# A Helical Minibinder on a Bacterial ABC Transporter Protein

The surface covered here mixes three characters. One side is rich in arginine, the middle is greasy with leucine, methionine and phenylalanine, and a loop at the far side carries histidines and a proline. It belongs to an ABC transporter related protein from Bacteria, a family that uses ATP to power transport across membranes. The binder is a 71-residue helical minibinder.

Every structure and every outcome below is computed by a prediction model; no experiment has tested any of them.

Target sequence: MSLVVSNLSKHYGAVPVFANVSLSVPDGEFVAIVGESGVGKSTLLNCLAGLDQWDSGSVVLDGLDLGQLNDDQLARLRREKIGFVFQAFHVLPHLDVAQNVALPLMLLGQHDDARVQAMLAAVGLGGLGARLPQQLSGGQLQRVAIARALVHRPKLLLADEPTGNLDPSTAAKVMDALIEQARQQHASLVLVTHSQAAATRADRVLRLAADGLFTPG

Starting binder sequence: DELKKEIKRLIKEARDMLEEIKYDPSFYQEIKFLLDEFESAANDTDDKEFLEEIKKVLEKIKKELEERQKQ

Predicted complex (target, then binder):
Amino acid sequence: MSLVVSNLSKHYGAVPVFANVSLSVPDGEFVAIVGESGVGKSTLLNCLAGLDQWDSGSVVLDGLDLGQLNDDQLARLRREKIGFVFQAFHVLPHLDVAQNVALPLMLLGQHDDARVQAMLAAVGLGGLGARLPQQLSGGQLQRVAIARALVHRPKLLLADEPTGNLDPSTAAKVMDALIEQARQQHASLVLVTHSQAAATRADRVLRLAADGLFTPG
Amino acid sequence: DELKKEIKRLIKEARDMLEEIKYDPSFYQEIKFLLDEFESAANDTDDKEFLEEIKKVLEKIKKELEERQKQ
């Protein structure tokens, strides 16, 4: 079991974000979480990565209870076990494409040019490692972000609206790359989105509401 | 030791700049994530070559933040 979330609840002061969120994700499963804008989907993902705190409940990743870890231990867990794909297709514009993809390896003190080139080829960007991000389309930039998120072989891949800024045909190609690469590496994928097209590609779809996660219907 | 102090200074400066760019939440979260990871990586090592590499990337992150502040 890659990820186990038990009765997770979060408030900002007196304002509830979500309550009683429970989720178990086996190794290699793709779960999509849908819900209305502002319901707390991004906050939930940040909690799962140990980037945000929660008020009650637990998050267990690969048998490690995130609530038992201090900030340094959480950062090490993220470096080793978590990949994150953000909506904004943001890569560092002062690094070339290969340097951007290599960042998670560099943060582990590793250098593996063959792995970086293999990840670029796998997302359809073979031969583009020396390009600067300014030379790429939004869809190409998001595929760089996918390669970066997976280069260090994480156990868990988190994606926050990964195609939200893309036209439908480009979004489909980005989703193809994300799903295929997560499956090949046996990473569990938790994706938050309002896109029905993205959500229907998941093994399971759950809806986030203020009082929990529910099967849509 | 002097290199770790410089890295801590770069991270603090980058975090201060980042707080002024909250208008782009996805960018804010991504850079915050990277700064947290670089800080942890720098704390976990005494390898001078690795620390120099961390410093070089942090300088590039700071340059990006400076450019965004002017927009």
């Amino acid at each position: 079991m890659s990820l186990v979330v038990s009765n997770l609840s979060k408030h900002y002061g007196a304002v509830p974000v979500f309550a009683n969120v429970s989720l178990s994700v086996p190794d290699g499963e793709f779960v999509a979480i849908v819900g209305e804008s502002g319901v707390g989907k991004s906050t939930l993902l940040n909690c799962l990565a140990g980037l945000d705190q929660w008020d009650s409940g637990s998050v267990v990743l690969d048998g490690l209870d995130l609530g038992q870890l201090n900030d340094d231990q959480l950062a090490r867990l993220r470096r080793e076990k978590i990949g994150f794909v953000f909506q904004a297709f943001h890569v560092l514009p002062h690094l070339d494409v290969a340097q951007n993809v290599a960042l998670p390896l560099m943060l582990l003190g590793q250098h593996d040019d063959a792995r970086v080139q293999a990840m670029l080829a796998a997302v359809g960007l073979g031969g583009l490692g020396a390009r600067l991000p300014q030379q790429l389309s939004g869809g190409q930039l998001q595929r760089v972000a996918i390669a970066r998120a997976l280069v260090h072989r994480p156990k868990l891949l988190l994606a926050d609206e990964p195609t939200g800024n893309l036209d439908p045909s480009t979004a489909a190609k980005v989703m193809d790359a994300l799903i295929e690469q997560a499956r090949q590496q046996h990473a569990s994928l938790v994706l938050v989105t309002h896109s029905q097209a993205a959500a229907t590609r998941a093994d399971r779809v759950l809806r986030l509401a203020a009082d929990g996660l529910f099967t849509p219907g | 030791d002097e290199l770790k102090k410089e890295i801590k200074r770069l991270i603090k400066e980058a975090r201060d700049m980042l707080e002024e760019i909250k208008y782009d939440p996805s960018f804010y979260q991504e850079i915050k994530f990277l700064l947290d990871e670089f800080e942890s990586a720098a704390n976990d090592t005494d390898d001078k070559e690795f620390l120099e590499e961390i410093k070089k990337v942090l300088e590039k992150i700071k340059k990006e933040l400076e450019e965004r502040q002017k927009q």

Two binder helices face the target. On helix 2, F33 and F38 pack against the greasy middle, while E37, S40 and D44 meet the arginines R78, R79 and R76. On helix 3, F50, V57 and I61 continue the greasy contact, and E53 and E67 hydrogen-bond to target H111 and H94. Each variant below is compared with the current lead, which at first is this starting design.

## 1. E37Y with E67Q

Q: On helix 2, binder E37 forms a salt bridge with target R78 and packs on L107. On helix 3, E67 hydrogen-bonds to target H94. What happens when E37 becomes tyrosine and E67 becomes glutamine?

A: The variant is a poorer predicted binder, and the starting design stays the current lead. Y37 packs on target R78, R79 and L107, but Q67 hardly reaches H94. The tyrosine ring may be too bulky for this spot, though the two edits cannot be separated.

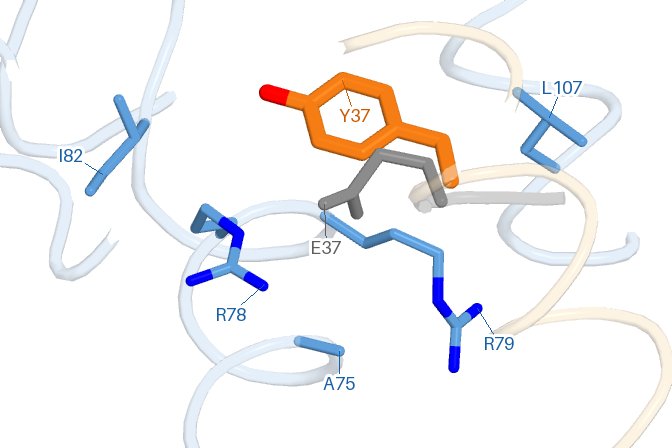
Close-up of E37Y, with the old side chain in gray, the new one in orange and target residues A75, R78, R79, I82 and L107 in blue. Dashes in these pictures mark polar contacts in a single prediction; the text counts only contacts that most of the models share.

## 2. K32L with E53S

Q: Binder K32, on helix 2, has only a slight contact with target L51. E53, on helix 3, hydrogen-bonds to target H111. How does the interface respond to leucine at 32 and serine at 53?

A: The modelled interface deteriorates, so the current lead is unchanged. L32 finds no lasting contact with the target, and S53 merely brushes M106. Serine is shorter than glutamate, which probably explains why the bond to H111 is gone.

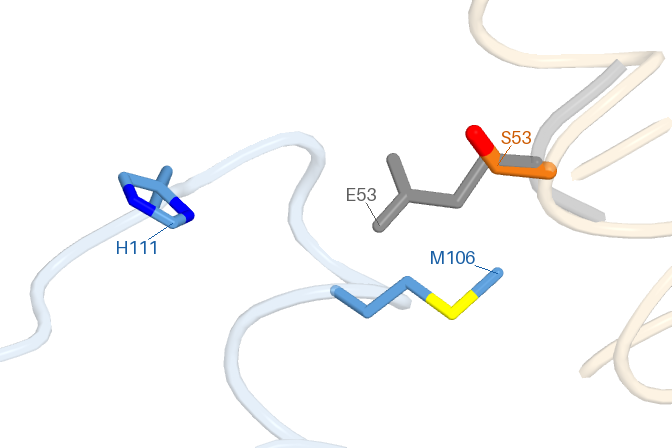
Close-up of E53S with target residues M106 and H111.

## 3. E30K with D36Y

Q: Binder E30 packs on target F86 and H90 and pairs with the positive charge of R148. D36, further along helix 2, lies near target L51 and R78 with little contact. What do lysine at 30 and tyrosine at 36 do?

A: The predicted effect is strongly negative, and neither edit is kept. The new residues do make contacts: K30 packs on H90 and hydrogen-bonds to the backbone of V91, while Y36 packs on D71, A75 and R78 and bonds to the backbone of D71. Yet binder S26 loses its bond to the backbone of A88, and F27 loses H90. The contacts alone do not show why the drop is so large.

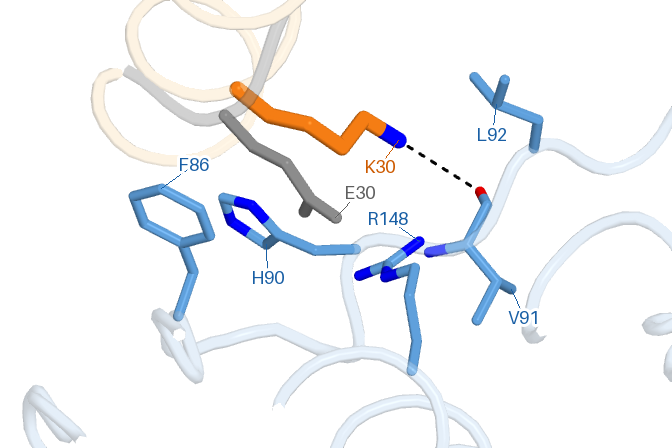
Close-up of E30K with target residues F86, H90, V91, L92 and R148.

## 4. A41E with R68L

Q: Binder A41 is a small residue on helix 2, packed on target R79. R68, near the end of helix 3, comes only loosely near target H90. Can the interface take glutamate at 41 and leucine at 68?

A: This variant ranks far lower than the current lead, which is retained. The model places neither new side chain reliably, so no new contacts can be read. A plausible reason is size, since glutamate needs more room than alanine against the target.

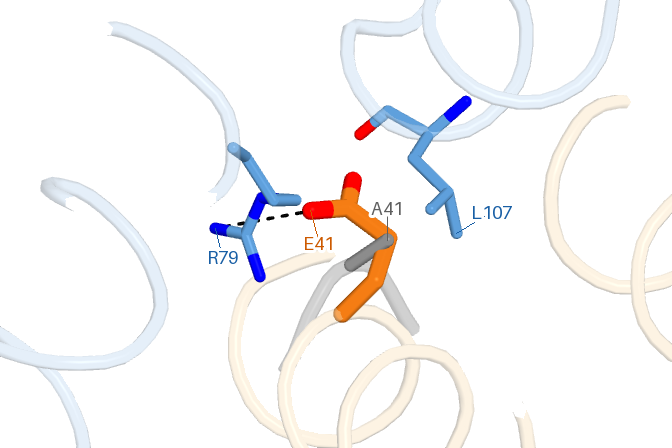
Close-up of A41E with target residues R79 and L107.

## 5. E30D with S40V

Q: Binder E30 still packs on target F86 and H90 and pairs with R148. S40, one helix face along, hydrogen-bonds to target R79. What follows from shortening E30 to aspartate and turning S40 into valine?

A: The calculation disfavors the pair heavily, and the starting design remains the current lead. D30 keeps only a hydrogen bond to H90, and V40 packs on A75. Binder S26 also loses A88, and F33 loses F86. Valine has no polar group to bond with R79, which may be part of the cost.

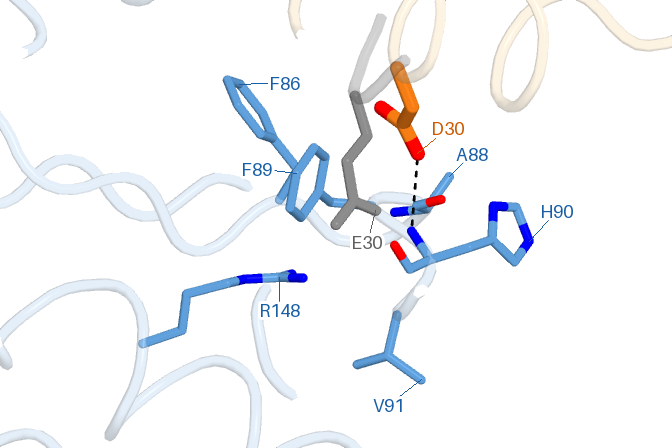
Close-up of E30D with target residues F86, A88, F89, H90, V91 and R148.

## 6. E30G with E64Q

Q: This variant removes the side chain at position 30 altogether, giving up E30's packing on target F86 and H90 and its salt bridge with R148. On helix 3, E64, which packs on target P93, becomes glutamine. Is the loss affordable?

A: The modelled interface improves, and this variant becomes the current lead, carrying G30 and Q64 forward. G30 has only slight contact with F86 and F89, and Q64 still packs on P93. Around them, binder F27 moves from H90 to F89, I31 also packs on F89, and F33 gains F84. Glycine may leave room for these greasy neighbors to settle, though the edits were made together.

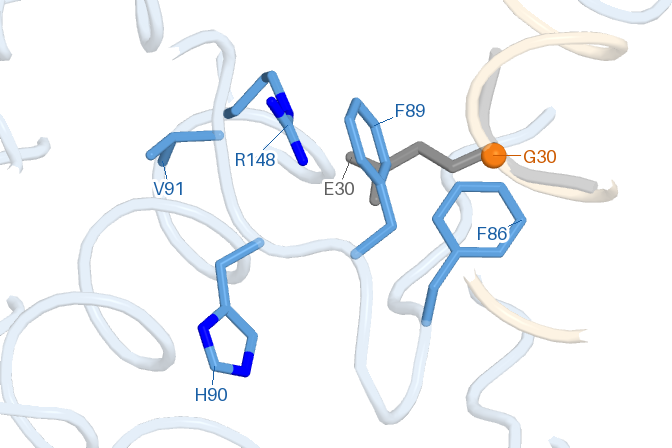
Close-up of E30G with target residues F86, F89, H90, V91 and R148.

## 7. E37R with I61M

Q: In the current lead, binder E37 packs on target A75 and L107, pairs with R78 and hydrogen-bonds to the backbone of R79. I61, on helix 3, packs on target L92. What if E37 becomes arginine, reversing its charge, and I61 becomes methionine?

A: The variant ranks about level with the current lead, which stays in place. R37 hydrogen-bonds to H152 and to the backbone of R78, R79 and I82, and M61 keeps L92. Elsewhere, F38 loses M106 and V57 loses L103. The new polar bonds may roughly offset the lost salt bridge and packing.

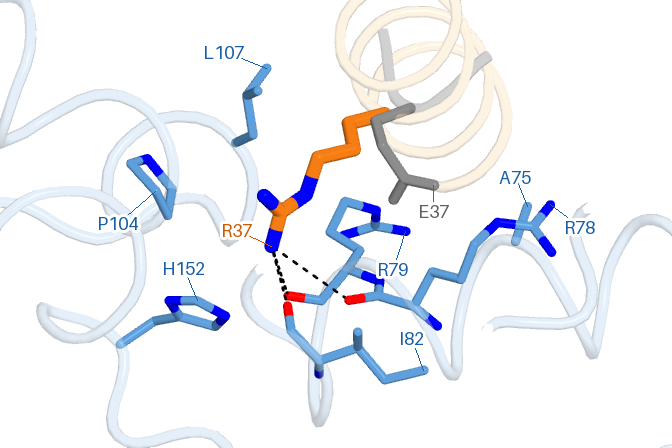
Close-up of E37R with target residues A75, R78, R79, I82, P104, L107 and H152.

## 8. Q29E with I54L

Q: Binder Q29, on helix 2, packs on target F86. I54, on helix 3, has a marginal contact with target M106. How does the interface fare with glutamate at 29 and leucine at 54?

A: It is a poorer predicted binder, so both edits are dropped. Neither E29 nor L54 holds a steady contact with the target, and binder F33, E37 and F50 each lose a greasy partner. A charged glutamate is probably less at ease than glutamine beside the ring of F86.

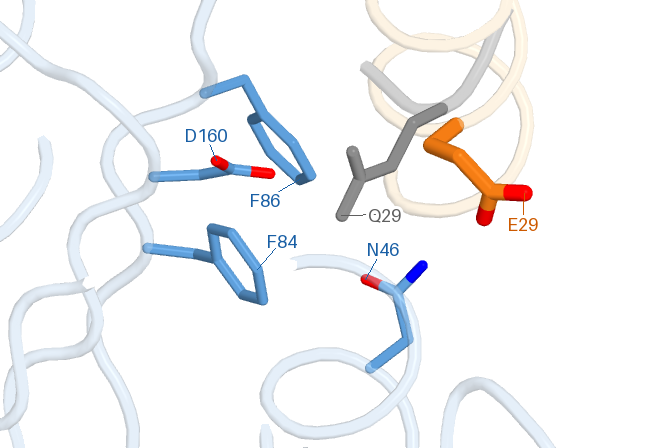
Close-up of Q29E with target residues N46, F84, F86 and D160.

## 9. V57I with E67K

Q: Binder V57 packs on target L103 and M106 from helix 3, and E67 hydrogen-bonds to target H94. The edits add one carbon at 57 and swap the negative charge at 67 for a positive one. Does the helix keep its hold?

A: The modelled interface deteriorates sharply, and the current lead stands. I57 packs on L95 instead of L103 and M106, K67 finds no steady partner, and binder K63 loses H94. Isoleucine's extra bulk may upset a close fit, but the lysine could matter as much.

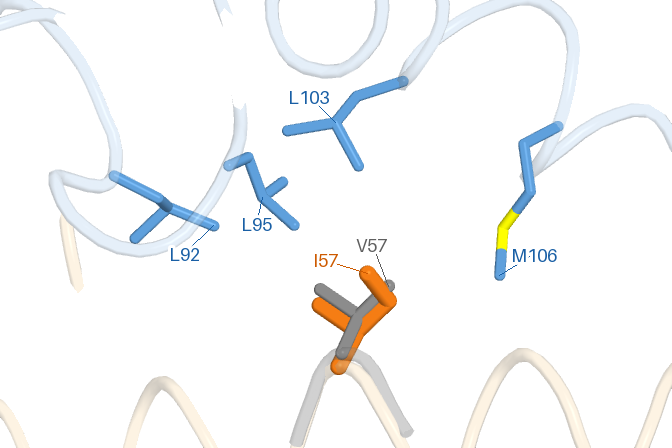
Close-up of V57I with target residues L92, L95, L103 and M106.

## 10. I61V with K63F

Q: Both edits fall on helix 3. Binder I61 packs on target L92, and K63 packs on target H94. What changes with a smaller valine at 61 and an aromatic phenylalanine at 63?

A: The variant ranks lower, leaving the current lead as it was. V61 still packs on L92 and F63 still packs on H94, so the edited positions do not explain the result. Losses appear beside them: E67 no longer bonds to H94, and E37 no longer packs on L107.

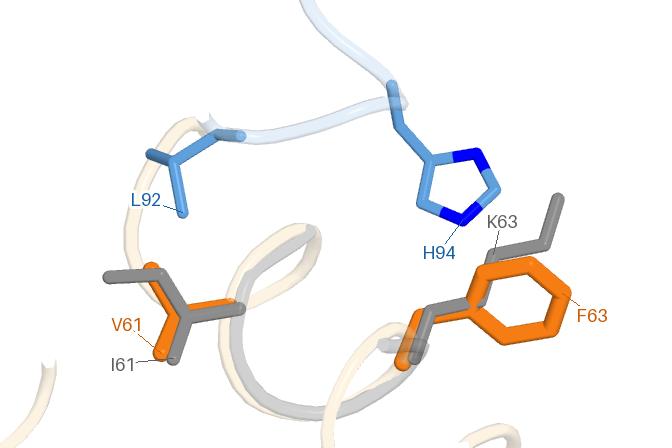
Close-up of I61V and K63F with target residues L92 and H94.

## 11. S40Q with E53D

Q: Binder S40 hydrogen-bonds to target R79. E53 packs on target M106 and hydrogen-bonds to H111. Both edits keep a polar side chain, longer at 40 and shorter at 53. Is polarity enough?

A: The predicted effect is strongly negative, and the current lead is kept. Q40 packs on A75 without bonding to R79, while D53 keeps M106 but not H111. Binder S26 and F27 also lose A88 and F89. Side-chain length seems to matter at these positions as well as polarity.

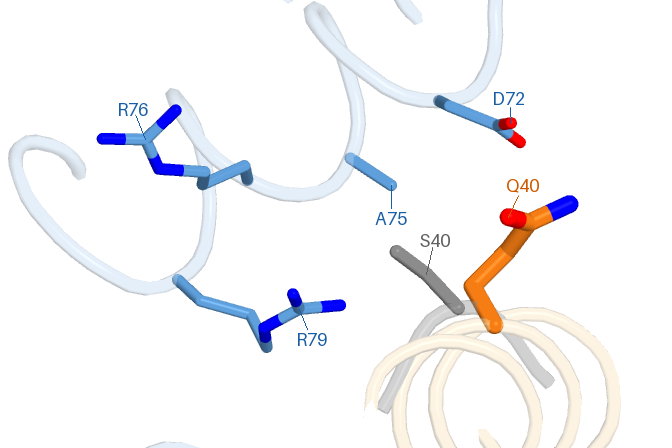
Close-up of S40Q with target residues D72, A75, R76 and R79.

## 12. E37W with S40M

Q: Here two polar residues of helix 2 give way to large greasy ones. Binder E37 contacts target A75, R78, R79 and L107, and S40 hydrogen-bonds to target R79. Do tryptophan at 37 and methionine at 40 gain from the leucines nearby?

A: The calculation disfavors this variant by a wide margin, and it is set aside. W37 packs on L103, P104, L107 and R148, and M40 on R79 and L107, but the whole binder shifts on the target. K22 then pairs with D52, while S26 loses A88 and F27 loses F89. The added bulk may be what displaces the helix.

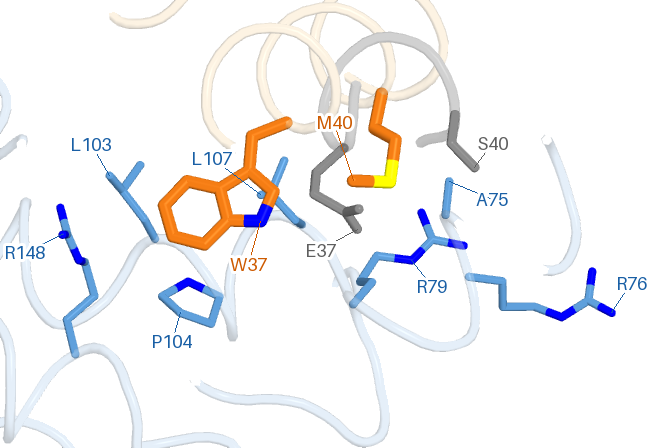
Close-up of E37W and S40M with target residues A75, R76, R79, L103, P104, L107 and R148.

## 13. D36R with E53L

Q: Binder D36 sits near target L51, A75 and R78 with little contact, and E53 packs on target M106 and bonds to H111. What do arginine at 36 and leucine at 53 bring?

A: The variant is a poorer predicted binder, and the current lead does not change. R36 hydrogen-bonds to the backbone of L51 but lies close to R78, and L53 keeps M106 while losing H111. Binder F27, I31 and L34 all lose F89. Two positive charges close together, R36 and R78, probably repel.

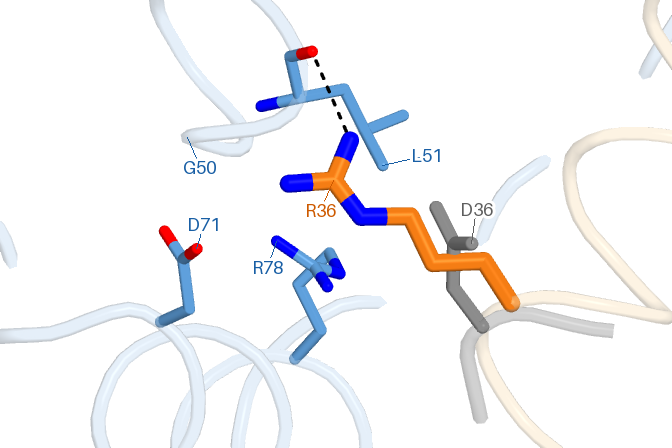
Close-up of D36R with target residues G50, L51, D71 and R78.

## 14. F27I with E67Q

Q: Binder F27 packs its ring on target F89 near the start of helix 2. E67 hydrogen-bonds to target H94 at the other end of the interface. Will isoleucine and glutamine serve as well?

A: The modelled interface deteriorates, so F27 and E67 remain in the current lead. I27 packs on A88 and F89, and Q67 keeps its bond to H94. However, S26 loses the backbone of A88 and F33 loses F84. Isoleucine lacks the aromatic ring that may suit F89.

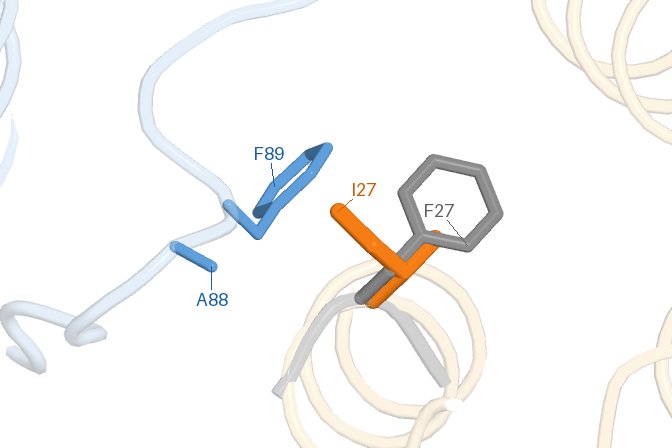
Close-up of F27I with target residues A88 and F89.

## 15. Q29S with F38W

Q: Binder Q29 packs on target F86, and F38 packs on target M106 and L107. What comes of a small serine at 29 and a larger aromatic at 38?

A: This one ranks lower, and the current lead holds. S29 has no steady contact, probably because it is too short. W38 keeps both partners and adds L103, yet S26 loses A88 and F27 loses F89, so extra contact at 38 does not bring a better result.

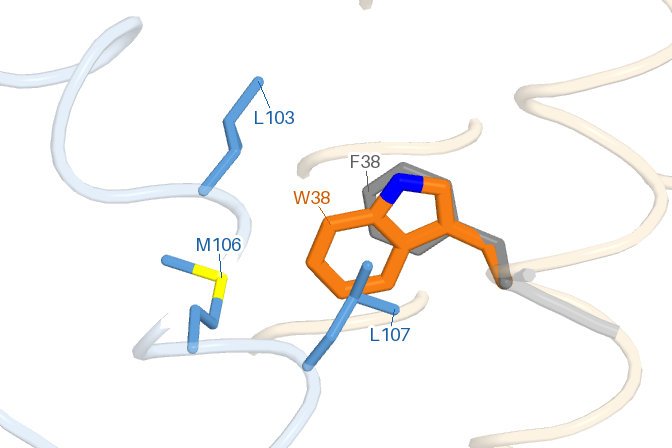
Close-up of F38W with target residues L103, M106 and L107.

## 16. Q29M with E37Q

Q: Binder Q29 packs on target F86. E37 packs on target A75 and L107, pairs with R78 and bonds to the backbone of R79. What if 29 becomes a flexible, greasy methionine and 37 an uncharged glutamine of similar size?

A: The calculation favors the variant, which becomes the current lead. M29 packs on N46 and L51, and Q37 on R79 and L107. Binder S40 gains A75, and N43 gains a hydrogen bond to D72. Methionine's greasy side chain probably suits L51, though the share owed to each edit is unknown.

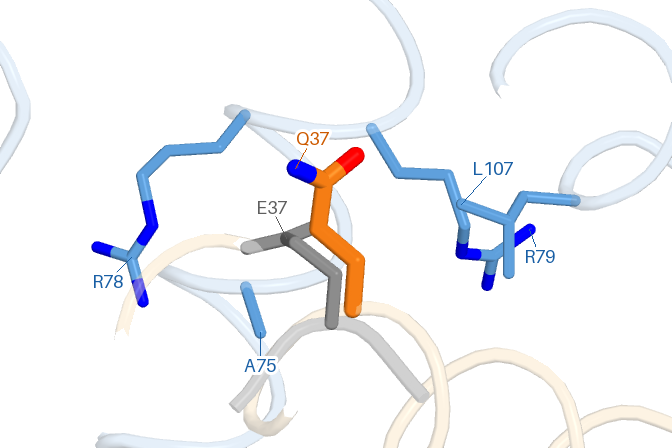
Close-up of E37Q with target residues A75, R78, R79 and L107.

## The final design

The last current lead is the overall best, and it ranks far higher than the starting design. It differs by Q29M, E30G, E37Q and E64Q. In its model, D36 forms a salt bridge with target R78, the arginine that E37 paired with at the start.

Final binder sequence: DELKKEIKRLIKEARDMLEEIKYDPSFYMGIKFLLDQFESAANDTDDKEFLEEIKKVLEKIKKQLEERQKQ

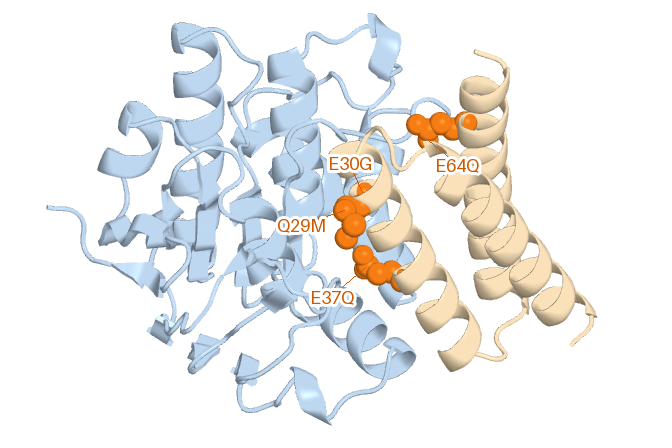
The whole final complex, target in pale blue and binder in pale orange, with the side chains that differ from the start as orange spheres.

## What this target wants from a binder

Q: Which positions carry the interface, and what does each need?

A: The predictions favor greasy residues in the middle: F27 and I31 on target F89, F33 on L51 and F86, F38 and F50 on M106 and L107, V57 on L103 and M106, and I61 on L92. Methionine at 29 and glycine at 30 appear only in improved variants, each beside a second edit.

Around that core, small or well-sized polar groups matter. S40 is best left as serine: valine, glutamine and methionine all lose its bond to R79 in variants that rank far lower. E53 is best left as glutamate, since serine, aspartate and leucine all lose H111. At 67, glutamate is the safer choice for reaching H94; glutamine reaches it in one variant but not in another.

Q: What should a designer avoid?

A: The predictions speak against large aromatics at 37, where glutamine fares well and arginine is neutral. They also give reason for caution about bulk at 41 and positive charge at 36, near R78. Each of these edits came with another, so they are leanings rather than rules. Finally, watch S26 and F27: their contacts with A88 and F89 vanish in several of the poorer variants, even when the edits lie far along the helix.